# Side-chain replacements in a nanobody against a HAD family phosphatase

The target was a HAD family phosphatase from Micrococcales: MTSTPDLSRLDDIDGPDLEELGGFTDDTAPNPVDFVVFDIGNVLIRWEPLLALEPVVGRERADAFLTEAAIDFHGRNLRADGGTPWSEIVAELTEHDAAVGEVGQAYVDHYADAIREPIDGTVAILRELHEAQVPLFAVTNFSAELFPIARELHDFLELFEEIIVSGEEGVTKPDPEMWEILEEVTRHIGGLEDAVFIDDSSANVMSAEQAGLDALLFTDPDTLRDELLLRGLPLAPIVRDCRR

The starting nanobody, numbered sequentially and not by an antibody scheme, was: EVQLVESGGGLVQPGGSLRLSCAASGRTLGILLMAWYRQAPGKGRELVAGIRRSGRTEYADSVKGRFTISRDNAKNTLYLQMNSLRPEDTAVYYCVASVYEYRSSGLGRYEFVDYWGQGTLVTVSS

Predicted starting complex, target first:
């Protein structure tokens, strides 16, 4: 059995950091933060490409478009998130197979259907933080041309002071340059050490951590609420029904 | 709008201690940073110490190890414990709160607005 070392002793002496709460300090607890940075896709808004395609082209064609390696939908979507116009992507698909190009155009034409569903628990957290005047930012991998659709569908995006959209910047997560852009955008609030970043991608979380951010892997809103409470953010605690 | 009232200033001998307090009232919800500035006779204002809502602190080099800033978020009160005072610490000490506010004029955006107290005099003299 290996005991956990107390890493706080010498590192905490250099600053006049007074802990005035009546209780024991847990050296493994996260540092409190001042502001919050959200991912959007699959954190606040569910991304469901099948819902844009199935009603228009049927399940078989939709599944083939979204999963076939030769089409590489996810790779093409990442290019769009990096600033490549969807018209260029559709043209490439059409050149290889006109029927595939039609499905690609249908995806773009019906894109709103892929992003209609908010994740209500996360939106509730966002609204609570906003009411408490916690500064709010977002960093999202998203097509610049399609992002206005998200803004029209989801009024809670207005709660962000700034949304960094990858397609507008020409940079995507997990590229380290994204965190440099974030640092510049948030400089008037504080440093990256004063924030927590929330994303559903382990690669994006690891990249943010390497840049010095406190980062959380999103799994569900209740877990997120608990983690934000540990960081000193002004949220109502979860009331759990103890079923017996 | 935030109002700040400092207290705790006075006359003290070199090597002595004082504790300054600053009570914040009004619309305090958006206070993200509180700080002490000081202005000595014939000099400009200088930052002494700052503390964020998160508790992270900063200190001027001239006061490190002697002064301790703290904040009671529940009471909206800022403190400065000043130990080992020196004659060069003589100044008017100001409490400052930086508040994150929605500004509805123009484009309708959030901005930092600084609110200042009236100041409290600290004199360090034998």
């Amino acid at each position: 059995m290996t005991s956990t070392p107390d890493l706080s002793r010498l590192d905490d002496i250099d600053g006049p950091d007074l802990e005035e709460l009546g209780g024991f300090t847990d050296d493994t607890a996260p540092n409190p933060v001042d502001f919050v940075v959200f991912d959007i896709g699959n954190v606040l808004i569910r991304w469901e490409p099948l819902l844009a395609l199935e009603p228009v082209v049927g399940r078989e064609r939709a599944d083939a478009f979204l999963t076939e390696a030769a089409i590489d939908f996810h790779g093409r979507n990442l290019r769009a998130d990096g600033g490549t116009p969807w018209s260029e992507i559709v043209a490439e698909l059409t050149e290889h197979d006109a029927a595939v190009g039609e499905v690609g155009q249908a995806y773009v034409d019906h894109y709103a259907d892929a992003i209609r569903e908010p994740i209500d628990g996360t939106v509730a957290i966002l609204r609570e933080l906003h009411e408490a005047q916690v500064p709010l930012f977002a960093v999202t991998n998203f097509s610049a041309e399609l992002f206005p659709i998200a803004r029209e569908l989801h009024d809670f995006l207005e709660l962000f002071e700034e949304i960094i959209v990858s397609g507008e910047e020409g940079v995507t997560k997990p590229d380290p340059e994204m965190w440099e852009i974030l640092e510049e955008v948030t400089r008037h609030i504080g440093g990256l050490e004063d924030a927590v970043f929330i994303d559903d991608s382990s690669a994006n979380v690891m990249s943010a951590e390497q840049a010095g951010l406190d980062a959380l892997l999103f799994t569900d809103p209740d877990t997120l609420r608990d983690e934000l409470l540990l960081r000193g953010l002004p949220l109502a605690p979860i009331v759990r029904d103890c079923r017996r | 709008e935030v109002q700040l009232v400092e207290s705790g200033g006075g006359l003290v001998q070199p090597g002595g201690s004082l504790r300054l307090s600053c009570a914040a009232s009004g619309r305090t919800l958006g206070i993200l940073l509180m700080a002490w500035y000081r202005q000595a006779p014939g000099k400009g204002r200088e930052l002494v110490a700052g503390i964020r809502r998160s508790g992270r602190t900063e200190y001027a080099d001239s006061v490190k190890g002697r002064f301790t800033i703290s904040r009671d978020n529940a009471k909206n009160t800022l403190y400065l414990q000043m130990n080992s005072l020196r004659p060069e610490d003589t100044a008017v000490y100001y409490c400052v709160a930086s508040v994150y506010e929605y500004r509805s004029s123009g484009l309708g955006r959030y901005e930092f607005v600084d609110y200042w107290g009236q100041g409290t005099l600290v004199t360090v003299s034998s």

All structures and effects on binding were computed from a model's assessment of the interface, and none was measured.

1. The first mutant changed binder R to Q at position 52 and Y to A at position 100, and was predicted to be strongly deleterious. R52, in CDR2, had formed salt bridges with target D34 and D194 and a hydrogen bond to the I189 backbone. Y100, in CDR3, had lain against target P135, E161 and I189. With both charge and ring removed, the binder could not be placed reliably, and the starting design remained the current lead.

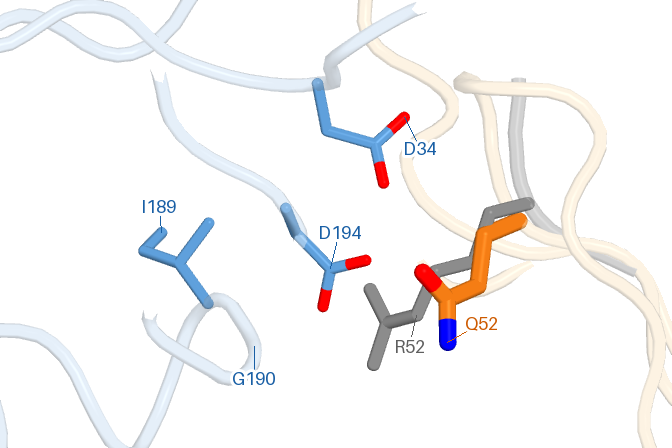
R to Q at position 52, overlaid on the earlier pose, with the old side chain gray, the new one orange and target D34, I189 and D194 blue. Dashes in these pictures mark polar contacts in a single prediction; some don't hold up in repeat predictions, and the text doesn't count them.

2. Two CDR3 replacements, Y to F at position 100 and F to P at position 112, were favored by the calculation. F100 lost the hydrogen bond to target E161 but kept the ring's packing, and its backbone bonded to target Q133. P112 rested on target H188 and I189, as F112 had. In the shifted pose, binder R109 paired with target E162, while binder Y110 lost its bond to target H130. The hydroxyl at position 100 thus seemed dispensable, and this mutant became the current lead.

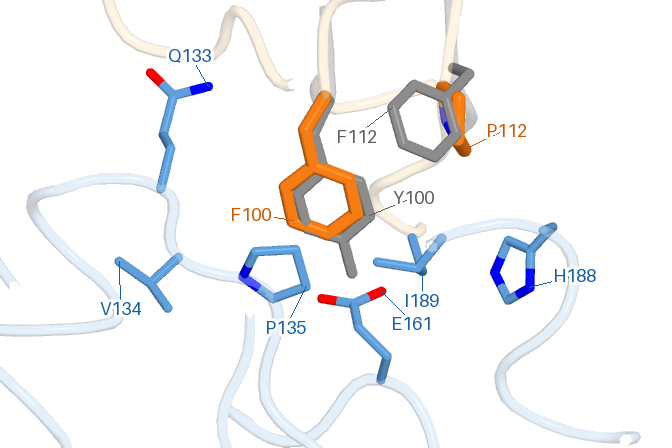
Y to F at position 100 and F to P at position 112, with target Q133, P135, E161, H188 and I189.

3. Changing L to M at position 29 and V to F at position 96 was predicted to be highly beneficial. M29, in CDR1, met target A132 and Q133 just as leucine had, and neither residue at position 96 made lasting contact with the target. The pose moved, and binder R53 and Y110 gained hydrogen bonds to the backbone of target A132 and H130, respectively. Direct contacts did not explain the gain, which may have come from repositioned loops. Both replacements entered the current lead.

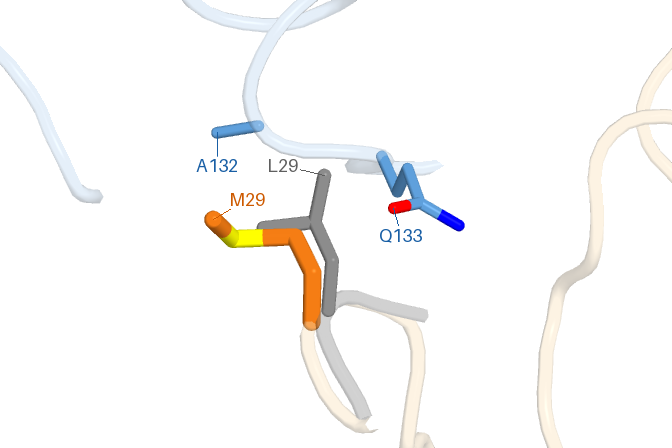
L to M at position 29 beside target A132 and Q133, with the old binder overlaid on the new pose.

4. The calculation disfavored R to M at position 53 combined with R to K at position 109. R53 had donated hydrogen bonds to the backbone of target A132 and Q133, whereas M53 only grazed target D34. K109 kept neither the salt bridge to target E162 nor the contacts with E161, suggesting that positive charge alone could not stand in for arginine's reach and multiple donors.

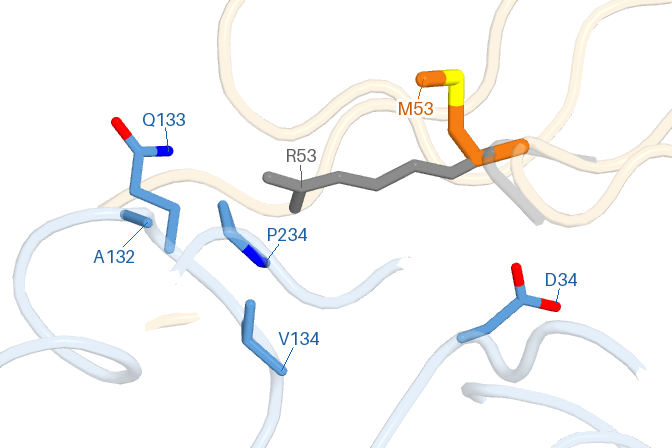
R to M at position 53, with target D34, A132 and Q133.

5. In CDR2, T to L at position 57 and E to P at position 58 were together predicted to be deleterious. Neither original residue had engaged the target consistently. L57 and P58 reached target P16 and L10, respectively, but the pose changed and binder Y110 lost its bond to the target H130 backbone. Extra nonpolar contact apparently did not repay that disturbance.

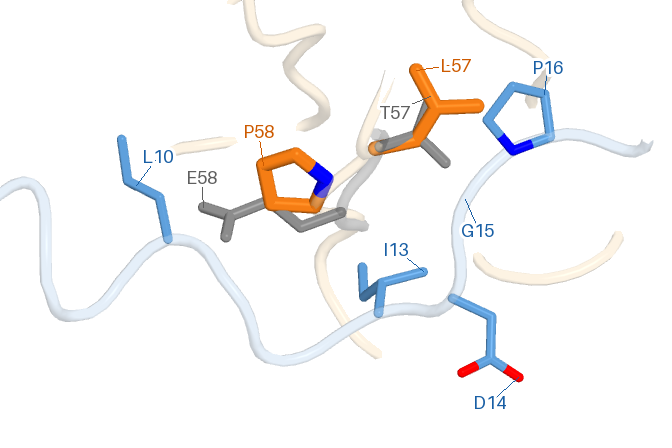
T to L at position 57 and E to P at position 58 near target L10 and P16, with the old binder overlaid on the new pose.

6. A mutant carrying R to Y at position 52 and Y to N at position 110 was heavily disfavored. No dependable complex emerged. Tyrosine could not reproduce the salt bridges from R52 to target D34 and D194, and asparagine lacked the ring that had covered target H130 and Q133. Either loss may have been responsible.

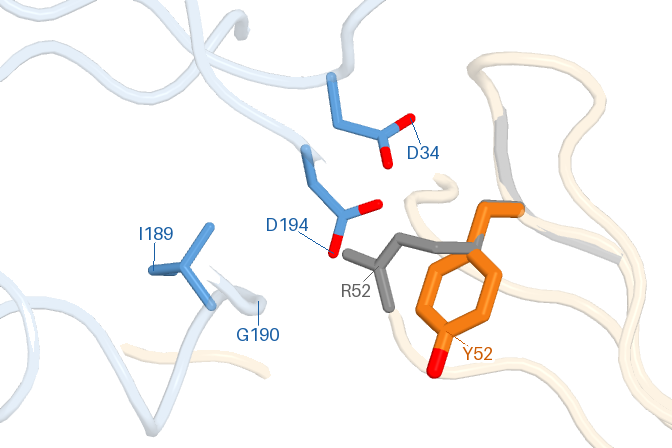
R to Y at position 52, overlaid on the earlier pose, with target D34, I189 and D194.

7. The replacements R to H at position 52 and R to Y at position 53 were predicted to be severely deleterious. The arginines had tied CDR2 to target D34 and D194 and to the backbone of A132 and Q133, and without them the binder's placement was uncertain. Histidine, shorter and mostly uncharged, was probably a poor partner for two carboxylates.

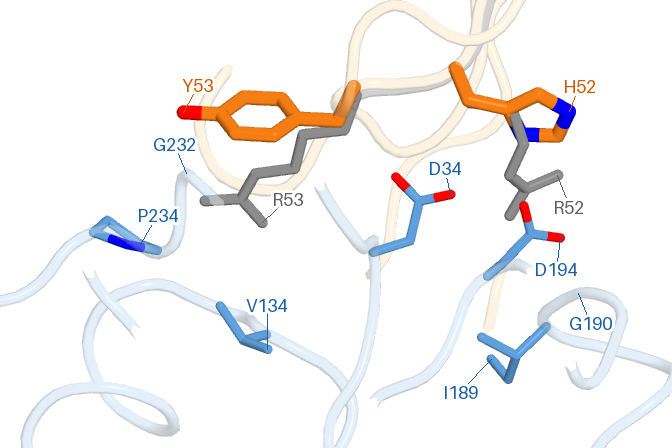
R to H at position 52 and R to Y at position 53, overlaid on the earlier pose, with target D34, V134 and D194.

8. Pairing F to R at position 100 with E to N at position 101 was disfavored. F100 had spanned target Q133, V134, P135, E161 and I189, whereas R100 touched P135 and formed a salt bridge with E161. Position 101 lost a marginal contact with target Q133, and binder Y110 moved from target H130 and Q133 to E161. This partly nonpolar patch appeared to prefer a ring to an added ion pair.

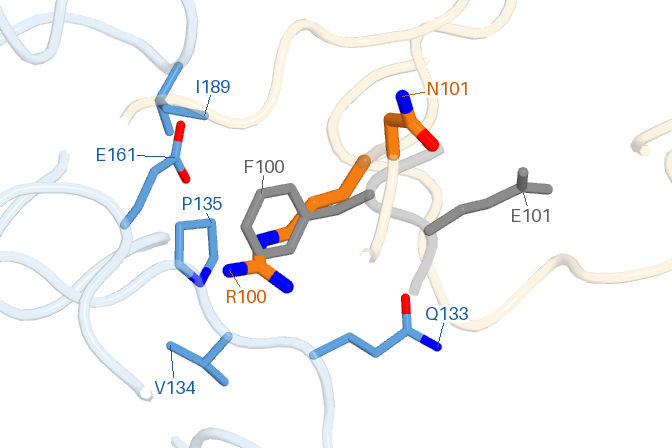
F to R at position 100 and E to N at position 101, with target Q133, P135, E161 and I189.

9. The calculation strongly disfavored S to E at position 54 with P to L at position 112. S54 had nestled against target P32 and V33, bonding to D34 through both backbone and side chain, while P112 had met target H188 and I189. The mutant had no well-defined pose. Glutamate plausibly crowded the site and repelled target D34, although the leucine may have contributed.

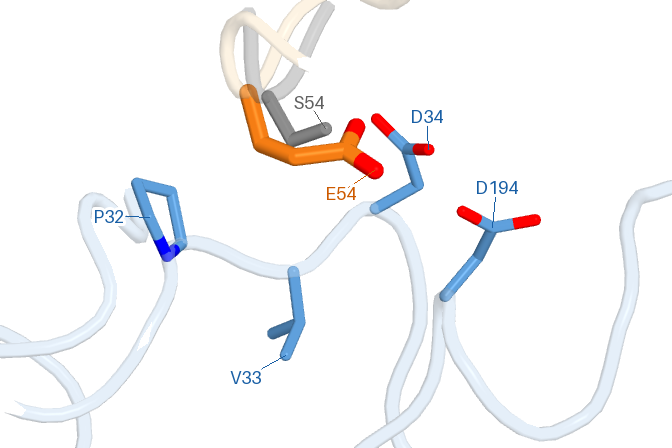
S to E at position 54, overlaid on the earlier pose, with target P32, V33 and D34.

10. A large deleterious effect was predicted for S to L at position 54 with E to W at position 58. The model found no convincing arrangement of the two proteins. Since E58 had made no persistent target contact, the likelier cause was leucine, which added bulk and removed the hydroxyl that had bonded to target D34.

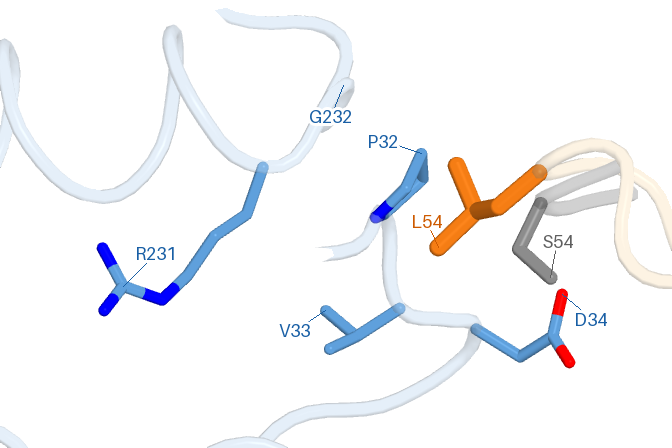
S to L at position 54, overlaid on the earlier pose, with target P32, V33 and D34.

11. The mutant with R to K at position 53 and S to R at position 54 was sharply disfavored. The original pair had bonded to target A132, Q133 and D34, and no trustworthy contacts could be assigned to their successors. Although R54 would complement the charge of target D34, it was probably too long for the space serine had occupied.

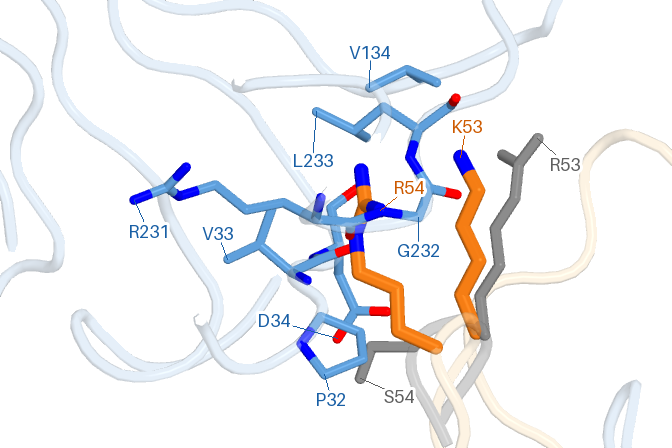
R to K at position 53 and S to R at position 54, overlaid on the earlier pose, with target P32, V33, D34 and V134.

12. Changing R to Q at position 56 and Y to F at position 59 was predicted to be highly deleterious. R56 had formed salt bridges with target E193 and D194, whereas Y59 had no regular partner on the target. The mutant could not be positioned with confidence, most plausibly because neutral glutamine left those acidic residues less well compensated.

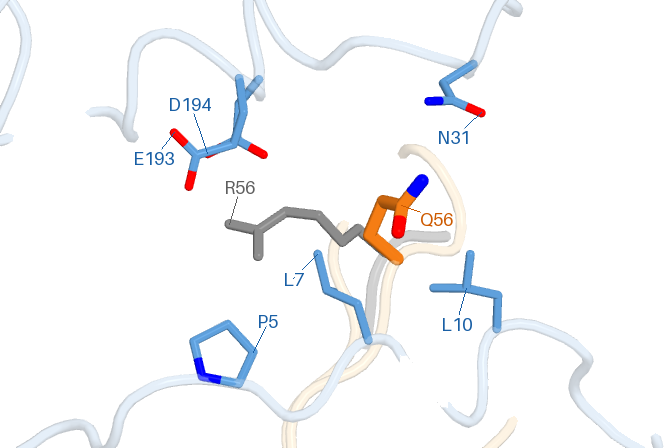
R to Q at position 56, overlaid on the earlier pose, with target E193 and D194.

13. Combining S to I at position 54 with F to Y at position 100 was strongly disfavored by the calculation. The pose was left unresolved. Tyrosine had fitted against target P135, E161 and I189 in the starting design, so suspicion fell mainly on the branched isoleucine, which could not supply serine's side-chain bond to target D34.

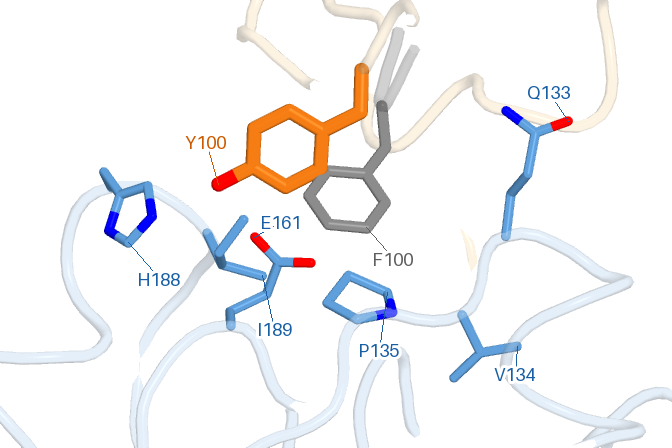
F to Y at position 100, overlaid on the earlier pose, with target P135, E161 and I189.

14. The replacements M to L at position 29 and Y to T at position 110 were predicted to be beneficial. L29 kept the contacts with target A132 and Q133. Where Y110 had engaged target H130 and Q133, T110 bonded to target E161 through its backbone and hydroxyl. As the pose adjusted, binder Y102 settled against target H130 and Q133, and binder F100 released Q133. The smaller threonine may therefore have made room for another ring. This mutant became the current lead.

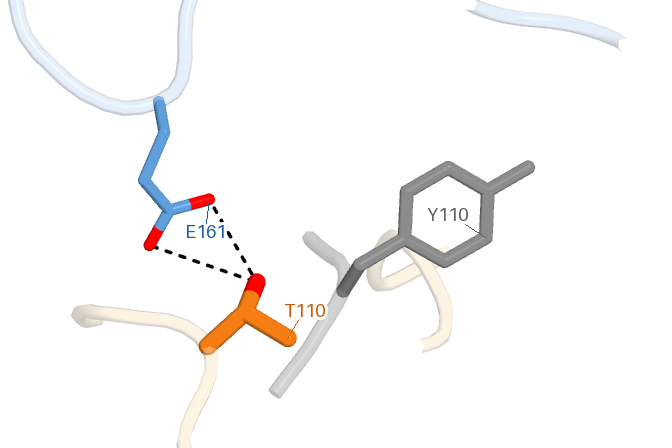
Y to T at position 110 beside target E161, with the old binder overlaid on the new pose.

15. The calculation heavily disfavored L to R at position 29 together with S to R at position 54. L29 had leaned on target A132 and Q133, and S54 on the target loop from P32 to D34. No reliable pose remained, consistent with long, charged side chains fitting poorly at one or both sites.

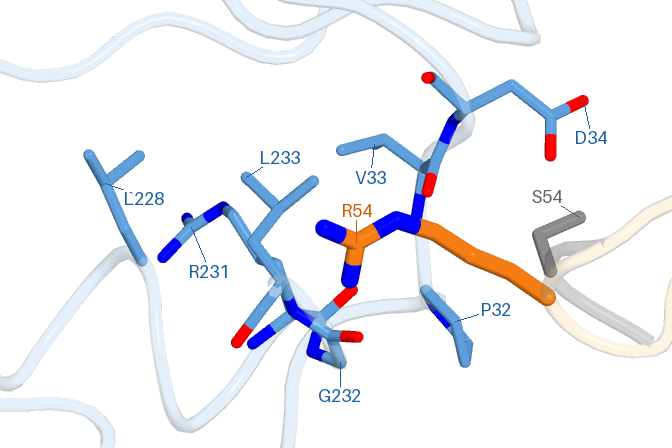
S to R at position 54, overlaid on the earlier pose, with target P32, V33, D34 and R231.

16. With G to T at position 30 and R to W at position 53, the predicted effect was severely deleterious. G30 had only brushed target Q133, while R53 had bonded to that residue's backbone. The mutant's orientation was uncertain, and added bulk at either position may have obstructed the approach to this target loop.

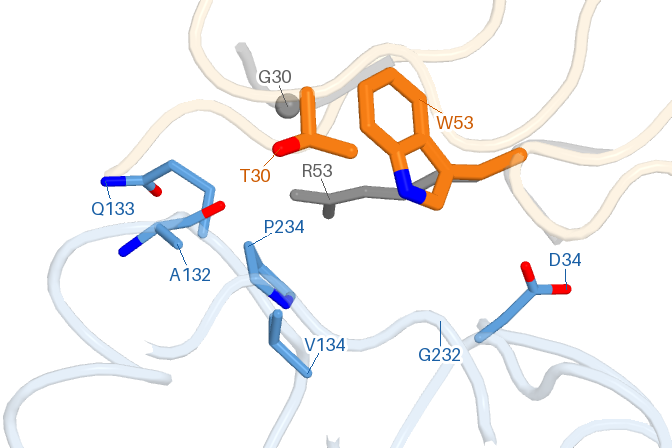
G to T at position 30 and R to W at position 53, overlaid on the earlier pose, with target A132, Q133 and V134.

17. A mutant bearing S to Y at position 54 and P to H at position 112 was strongly disfavored. Aromatic rings replaced compact residues that had sat against target P32 to D34 and target I189, respectively. No credible complex resulted, perhaps because of crowding, and the current lead was retained.

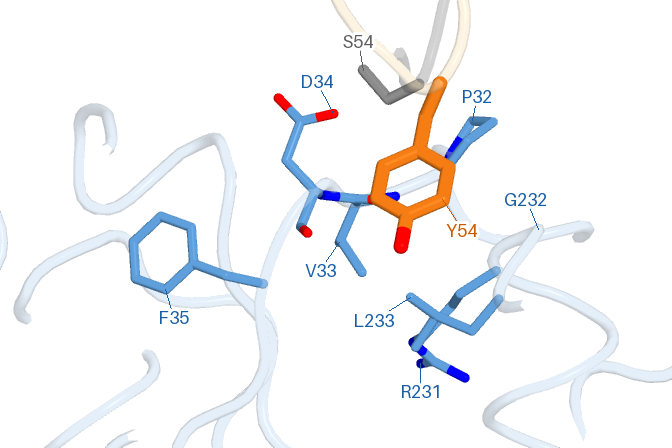
S to Y at position 54, overlaid on the earlier pose, with target P32, V33 and D34.

The best design overall was mutant 14, which was greatly favored over the start and had a confidently predicted interface. It carried V to F at position 96, Y to F at position 100, Y to T at position 110 and F to P at position 112, with position 29 back at leucine.

Its sequence was: EVQLVESGGGLVQPGGSLRLSCAASGRTLGILLMAWYRQAPGKGRELVAGIRRSGRTEYADSVKGRFTISRDNAKNTLYLQMNSLRPEDTAVYYCFASVFEYRSSGLGRTEPVDYWGQGTLVTVSS

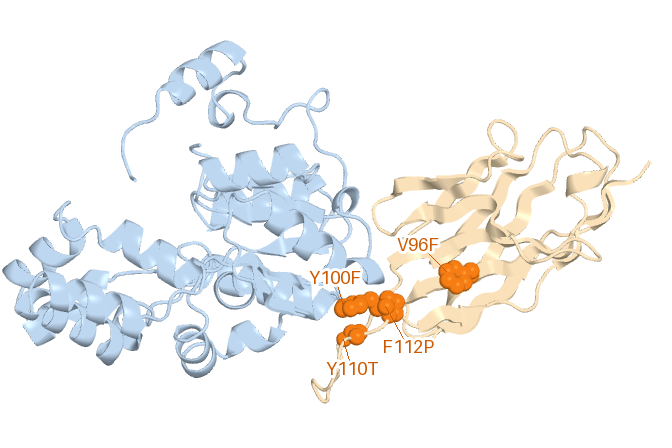
The whole final complex, with the target pale blue, the binder pale orange and side chains that differ from the start as orange spheres.

The predictions favored a binder whose CDR2 offered R52 and R56 to the target's acidic D34, E193 and D194, R53 to the target Q133 backbone, and a small hydrogen-bonding S54 to target D34. They also favored nonpolar packing, with binder L29 on target A132 and Q133, binder L32 and F100 on target P135 and I189, and binder P112 on target I189. Binder T110 supplied hydrogen bonds to target E161, while binder Y102 covered target H130 and bonded to the backbone of target V134 and L136. Any benefit from binder F96 was presumably indirect.

The calculations argued against replacing the CDR2 arginines, exchanging the ring at position 100 for arginine, or enlarging position 54, where every mutant with an acidic, basic, aliphatic or aromatic residue was strongly disfavored. Because replacements always came in pairs, these preferences for individual positions remained inferences.